Biochemist: The target is an EVE domain from Pseudomonadota: MTRYWIAVACYEHVRIGREGGFMQVCHGKATPLKRLREGDIVAYYSPTERLGEKSPCQSFTSIGRVAGGEPYQVHMFDEFYPYRRDVVWFDAQVARLDHCWPD

The starting minibinder is: MKNKIIFNLEGVLSDFKPEEIFNFIMDIFKNPKLKKKRQAIIDIFESDENLTLKELEKKYGKVFTKKELKKVKVIMELRIESYEEWKKEQ

Structure prediction before any mutation:
Amino acid sequence: MTRYWIAVACYEHVRIGREGGFMQVCHGKATPLKRLREGDIVAYYSPTERLGEKSPCQSFTSIGRVAGGEPYQVHMFDEFYPYRRDVVWFDAQVARLDHCWPD
Amino acid sequence: MKNKIIFNLEGVLSDFKPEEIFNFIMDIFKNPKLKKKRQAIIDIFESDENLTLKELEKKYGKVFTKKELKKVKVIMELRIESYEEWKKEQ
Repeated sequence: MTRYWIAVACYEHVRIGREGGFMQVCHGKATPLKRLREGDIVAYYSPTERLGEKSPCQSFTSIGRVAGGEPYQVHMFDEFYPYRRDVVWFDAQVARLDHCWPD
Repeated sequence: MKNKIIFNLEGVLSDFKPEEIFNFIMDIFKNPKLKKKRQAIIDIFESDENLTLKELEKKYGKVFTKKELKKVKVIMELRIESYEEWKKEQ
């Protein structure tokens, strides 16, 4: 049975994940990503355009299907070593899920 | 709303299947005519309120039907449960 998730990130971070084919959540924590299974549906909600700024976005900014593999750690900068999970992000704007992703 | 929290739509006991809740939210955000419903869901996502169904009816009864308010209550409970899980992991 396909599971459904809503994740939260600013739009700037969503764009990075879309370009790289991955997601990060909860300041790079691994545990939330370990709960995901291949084939699960994830939608990103973006309250803001950029982290820490009052630049409202208030939209769903990406939807995708969790890919195979395990969460993996990367180095982004300084002391920031977030965990990522690969996701196949869909190209269209938010579409009807029952039409685009047969269960 | 805490940035980067994952909402597991299967995490709360309810009369609704997870896909029904997910599609309810997506349909509201896809339809430009549903501005009041969309704003209500945004307010719920971005607040830390924990309202009973009666309080939701008082606050949002002119925006949602009674059946829809039951789905809104599930959404609120999922947000609260997800935040509590995040807090335990800090």

Structural biologist: All structures here, and all verdicts on whether binding rises, falls or holds, are computed rather than measured.

Biochemist: True or false: compared with the starting binder, N3A/N23V changes binding very little.

Structural biologist: False; predicted binding deteriorates sharply. Binder loop residue N3 grazes the target around V8 and C26, whereas alanine holds no steady contact, and the binder docks differently. Its position 23, in helix 1, has no lasting contact either way. Such faint contacts don't explain the loss.

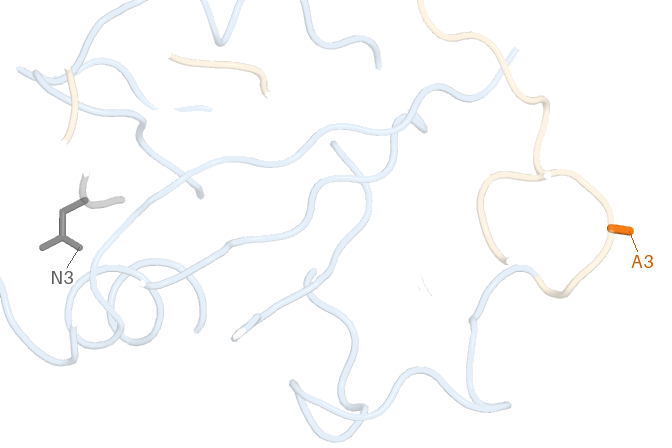
N3A, with the old side chain gray and the new orange; target residues, otherwise blue, are too distant to appear. Here and below, any dashes link polar atoms that lie close in one sampled model; a bond that most other predictions lack is treated as absent in the text.

Biochemist: I'm curious whether F7Y leaves the target bound more firmly than the starting design does.

Structural biologist: No, less firmly in the model. F7, on the binder's first strand, lies against target I6 and hydrogen-bonds with it backbone to backbone. Tyrosine only brushes target M1 in a shifted pose, so its added hydroxyl may suit that nonpolar spot poorly.

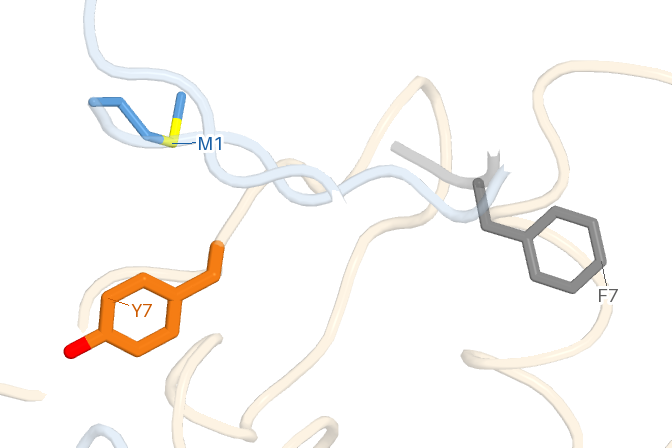
F7Y with target M1, the old binder overlaid on the new pose.

Biochemist: I'm deciding whether to order E10K. Does it bind better or worse than the start?

Structural biologist: Worse; predicted binding drops. Binder loop residue E10 rests against target R3, while lysine finds no stable partner and the pose changes. A positive charge beside arginine is plausibly repelled.

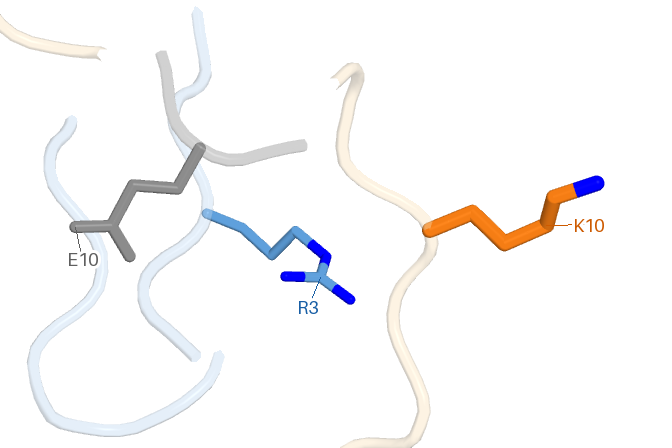
E10K with target R3, the old binder overlaid on the new pose.

Biochemist: True or false: F29W binds much like the starting design.

Structural biologist: False; computed binding weakens. F29, in binder helix 1, sits against target Y45 and F60. Tryptophan keeps F60 and hydrogen-bonds to the target's Q58 backbone, but loses Y45. The larger ring seems to fit this aromatic patch less well.

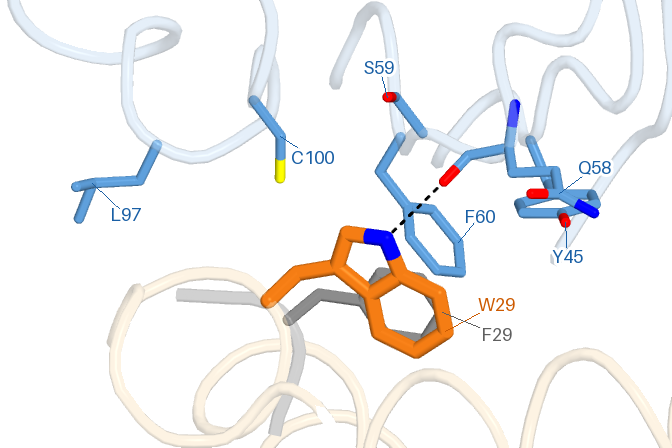
F29W with target Y45, Q58 and F60.

Biochemist: Does L9R hold the target more firmly than the start?

Structural biologist: No, far less firmly, by prediction. Binder loop residue L9 leans on target Y4, and their backbones hydrogen-bond. Arginine merely skims target W5 and R35 in a different pose. A long, charged side chain probably cannot settle where leucine does.

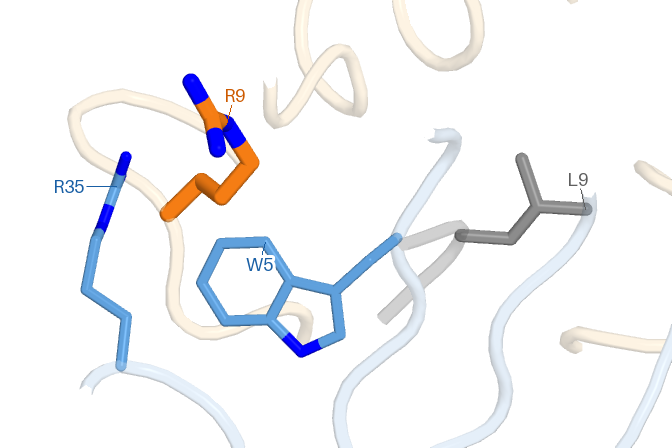
L9R with target W5 and R35, the old binder overlaid on the new pose.

Biochemist: Would N23M be a better or worse order than the starting binder?

Structural biologist: Neither; expected binding is about the same. Neither side chain at this helix 1 position engages the target consistently, which may explain the tolerance. N23 stays.

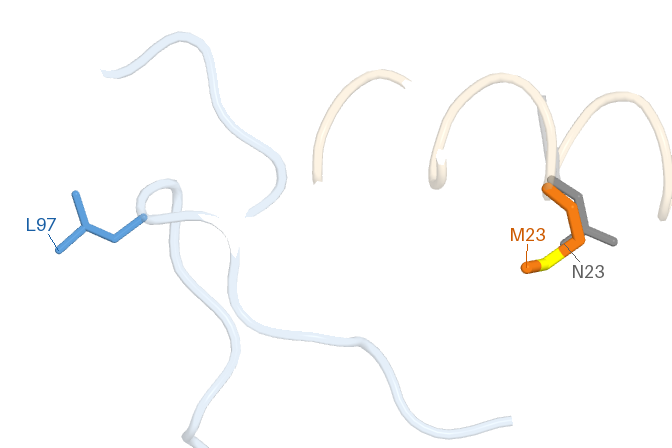
N23M with target L97.

Biochemist: True or false: N8W/F29M makes little difference relative to the start.

Structural biologist: False; modelled binding deteriorates. Binder strand position 8 trades target W5 for M1, and methionine at 29 only grazes target Q58 and F60. The pose shifts, and binder F7 loses its backbone bond to target I6. Either mutation could be responsible.

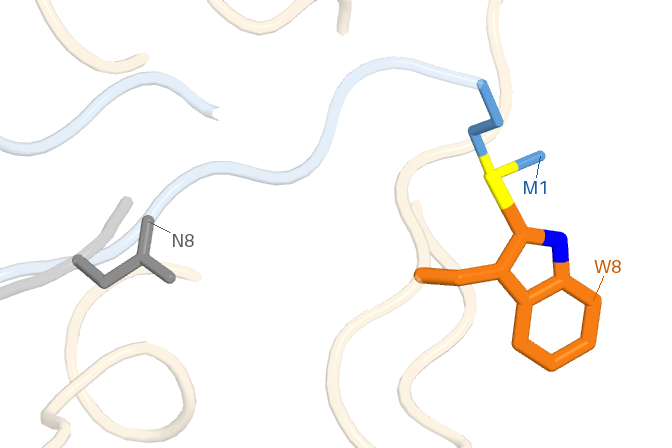
N8W with target M1, the old binder overlaid on the new pose.

Biochemist: I'd appreciate your insight on K4E. Is the target held more firmly than by the starting design?

Structural biologist: Yes, more firmly in the prediction. Binder loop residue K4 lies against target C26. Glutamate instead forms a backbone-to-backbone hydrogen bond with C26 and touches target V8, although binder I6 loses target V25 and P32. The shorter, acidic side chain may let the loop seat better. This becomes the best design so far.

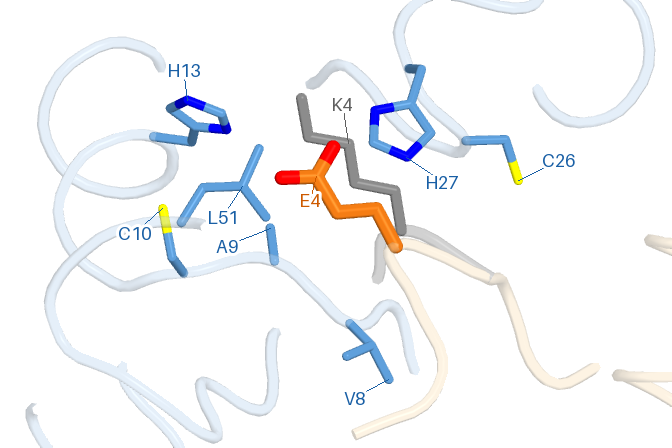
K4E with target V8, H13, C26 and H27.

Biochemist: Suppose I order E4Q/F29N on that background. Better or worse?

Structural biologist: Much worse; predicted binding plunges. Glutamine touches target C26 and hydrogen-bonds to H27, but lacks glutamate's V8 contact and backbone bond. Asparagine at binder position 29 keeps target F60 and loses Y45. A small polar group likely suits those rings poorly, though the two effects aren't separated.

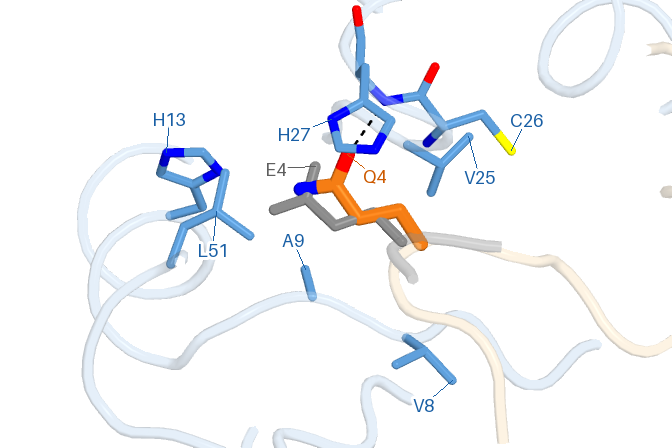
E4Q with target V8, C26 and H27.

Biochemist: True or false: F7D/E10I binds about as well as the best design so far.

Structural biologist: False; computed binding falls steeply. The binder docks differently, with D7 losing the hold on target I6, and I10 meeting target M1 instead of R3. Charge against a hydrophobic strand residue could be costly, but both mutations may contribute.

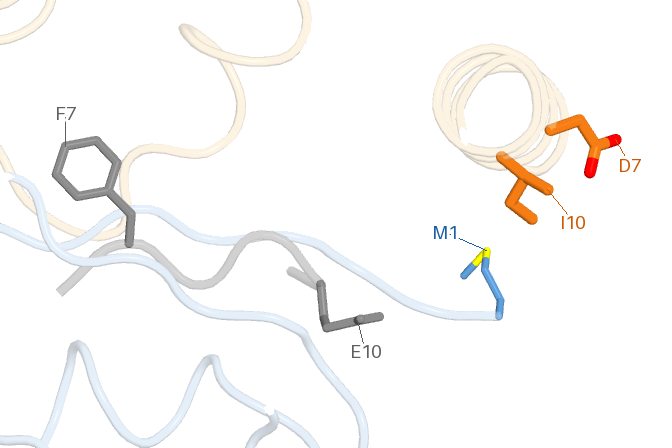
F7D/E10I with target M1, the old binder overlaid on the new pose.

Biochemist: I wonder whether E10W/M26V tightens the grip of the K4E design.

Structural biologist: No, the predicted grip is far weaker. Beforehand, binder E10 meets target R3, and M26 in helix 1 covers target A43 and F60. The mutant cannot be placed reliably, so there are no new contacts to explain the result.

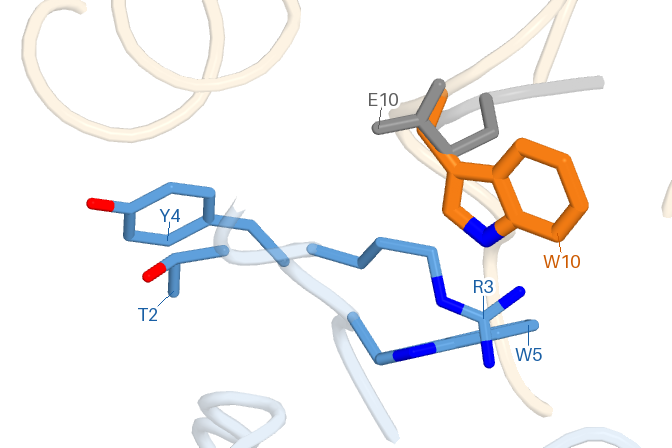
E10W with target T2, R3, Y4 and W5.

Biochemist: I'm considering F29Y. Better or worse than the best design so far?

Structural biologist: Far worse, according to the model. Like tryptophan, tyrosine bonds to the target's Q58 backbone and keeps F60 while losing Y45; it also touches S59. The hydrogen bond apparently cannot repay the lost packing, though the contacts don't explain why the drop is so large.

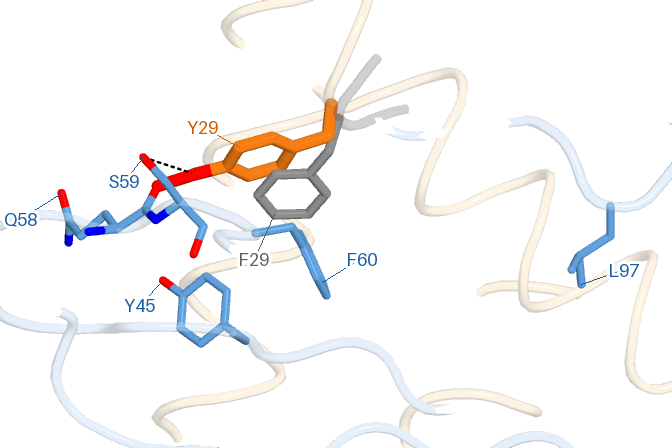
F29Y with target Y45, Q58, S59 and F60.

Biochemist: True or false: F29L leaves the K4E design's binding nearly unchanged.

Structural biologist: False; expected binding deteriorates greatly, and no trustworthy pose emerges. Leucine is hydrophobic but has no flat ring to offer target Y45 and F60. Together with the other replacements, this suggests that phenylalanine's particular shape matters.

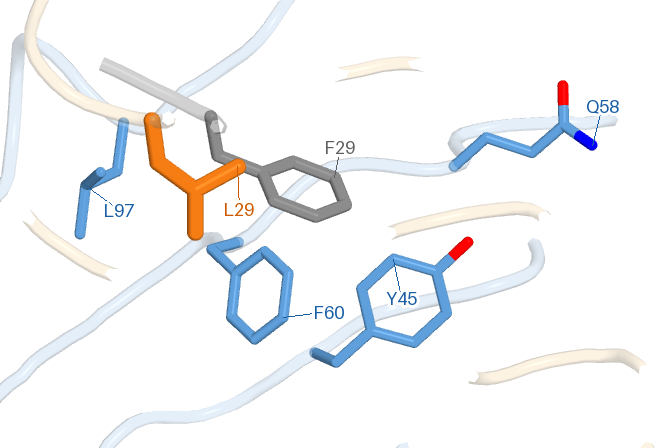
F29L with target Y45, Q58 and F60.

Biochemist: Does E10Y/F22I bind more firmly than the best design so far?

Structural biologist: No, it is predicted to bind much less firmly. Binder E10 normally touches target R3, while F22 in helix 1 nestles among target Y4, I41, A43 and I63. Isoleucine might underfill that site, but the mutant's placement is uncertain and neither mutation is isolated.

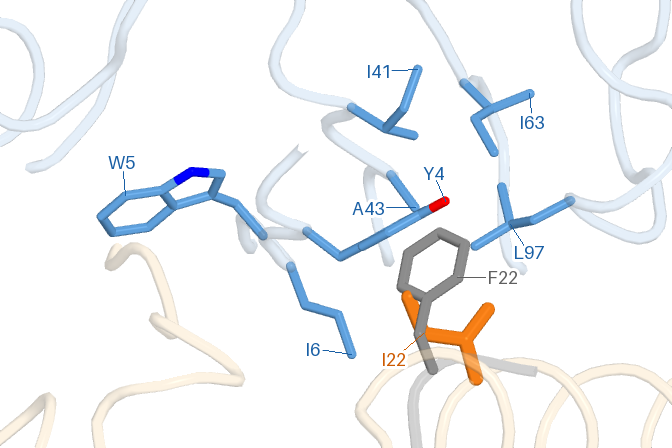
F22I with target Y4, I41, A43 and I63.

Biochemist: What about ordering F7L/F22L? Better or worse than K4E alone?

Structural biologist: Much worse in the computation. Binder L7 preserves the packing and backbone bond with target I6. L22 keeps target A43 but exchanges Y4, I41 and I63 for I6 and L97, and binder F45 loses target Y45. Removing the ring at 22 is a plausible cause, though unproven.

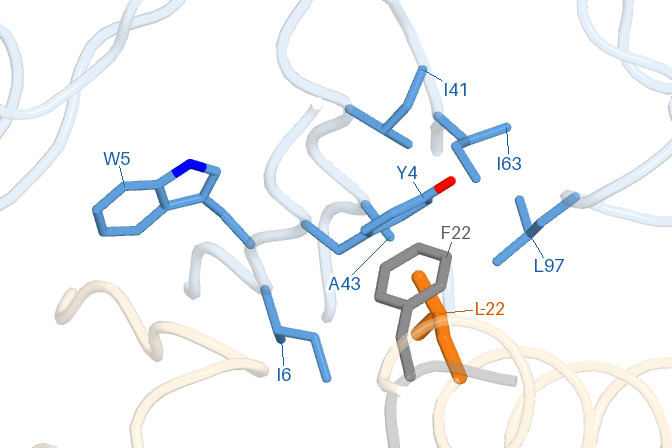
F22L with target Y4, I6, A43 and L97.

Biochemist: True or false: F7I/P18S changes little compared with the best design so far.

Structural biologist: False; predicted binding improves. Binder I7 retains both interactions with target I6, and its branched shape generally suits strands. In binder helix 1, P18 has no steady contact, whereas serine touches target Y4 and hydrogen-bonds to its backbone. Binder I6 also regains target V25, while binder M26 loses target A43. Credit can't be divided, and both mutations carry forward.

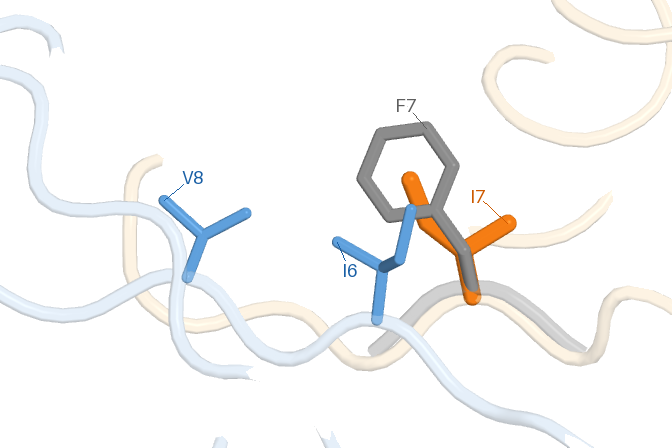
F7I with target I6 and V8.

Biochemist: I'm curious whether adding K30Y to that design makes binding firmer.

Structural biologist: No, it is about as firm in the model. K30, in binder helix 1, touches target L97 and H99, while tyrosine rests on target R96. Other contacts appear, including a hydrogen bond from binder D27 to target H99, yet bring no evident benefit. K30 stays.

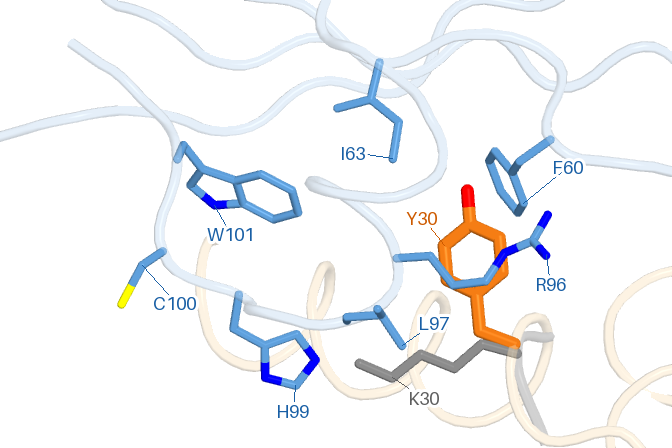
K30Y with target R96, L97 and H99.

Biochemist: I'm deciding on F45L. Does it bind better or worse than the best design so far?

Structural biologist: Better; predicted binding improves. F45, in binder helix 2, touches target Y45 and F60. Leucine keeps only Y45, but neighbouring binder E46 now settles against target Y45 and P47. The smaller side chain may let the helix fit more snugly, and it is kept.

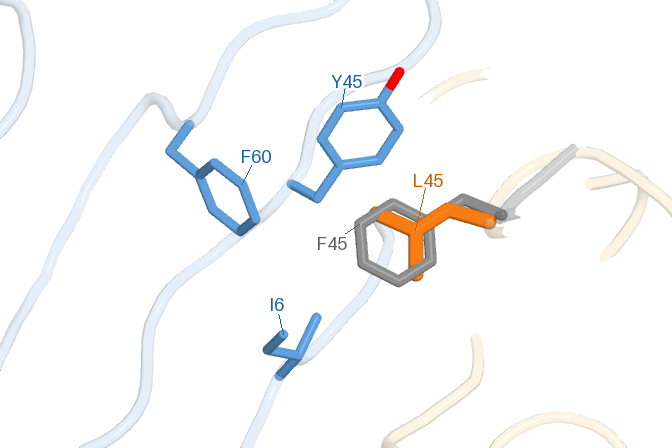
F45L with target I6, Y45 and F60.

Biochemist: Which design is best overall?

Structural biologist: K4E/F7I/P18S/F45L, predicted to bind far better than the start, with a confidently modelled interface: MKNEIIINLEGVLSDFKSEEIFNFIMDIFKNPKLKKKRQAIIDILESDENLTLKELEKKYGKVFTKKELKKVKVIMELRIESYEEWKKEQ

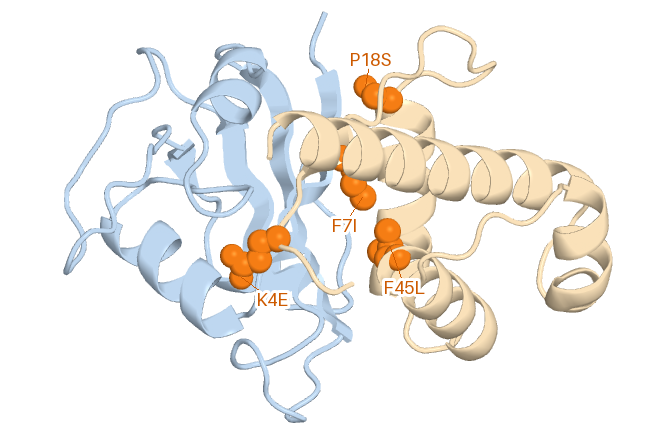
The final complex, with the target pale blue, the binder pale orange and the mutated side chains as orange spheres.

Biochemist: What does this target want from a binder?

Structural biologist: The predictions favor an extended segment that pairs with the target's backbone: binder I5, I7 and L9 bond to target V8, I6 and Y4, respectively. Keep positions 7 and 9 nonpolar. Glutamate suits binder position 4, which in the final model hydrogen-bonds to target C10, H13 and C26. Serine at 18, favored together with I7, adds a bond to target Y4.

They also favor phenylalanine at binder position 29, against target Y45 and F60, and probably at 22, against target Y4, I41 and A43. At binder position 45, leucine does better than phenylalanine. Around this hydrophobic core, binder E19 and E46 hydrogen-bond to target Y4 and Y45, and binder E85 and E89 form salt bridges with target R35, though no mutant tests those four.

In the binder, the predictions argue against positive charge at 9 or 10, tyrosine or aspartate at 7, smaller side chains at 22, and trading the packing of F29 for a hydrogen bond.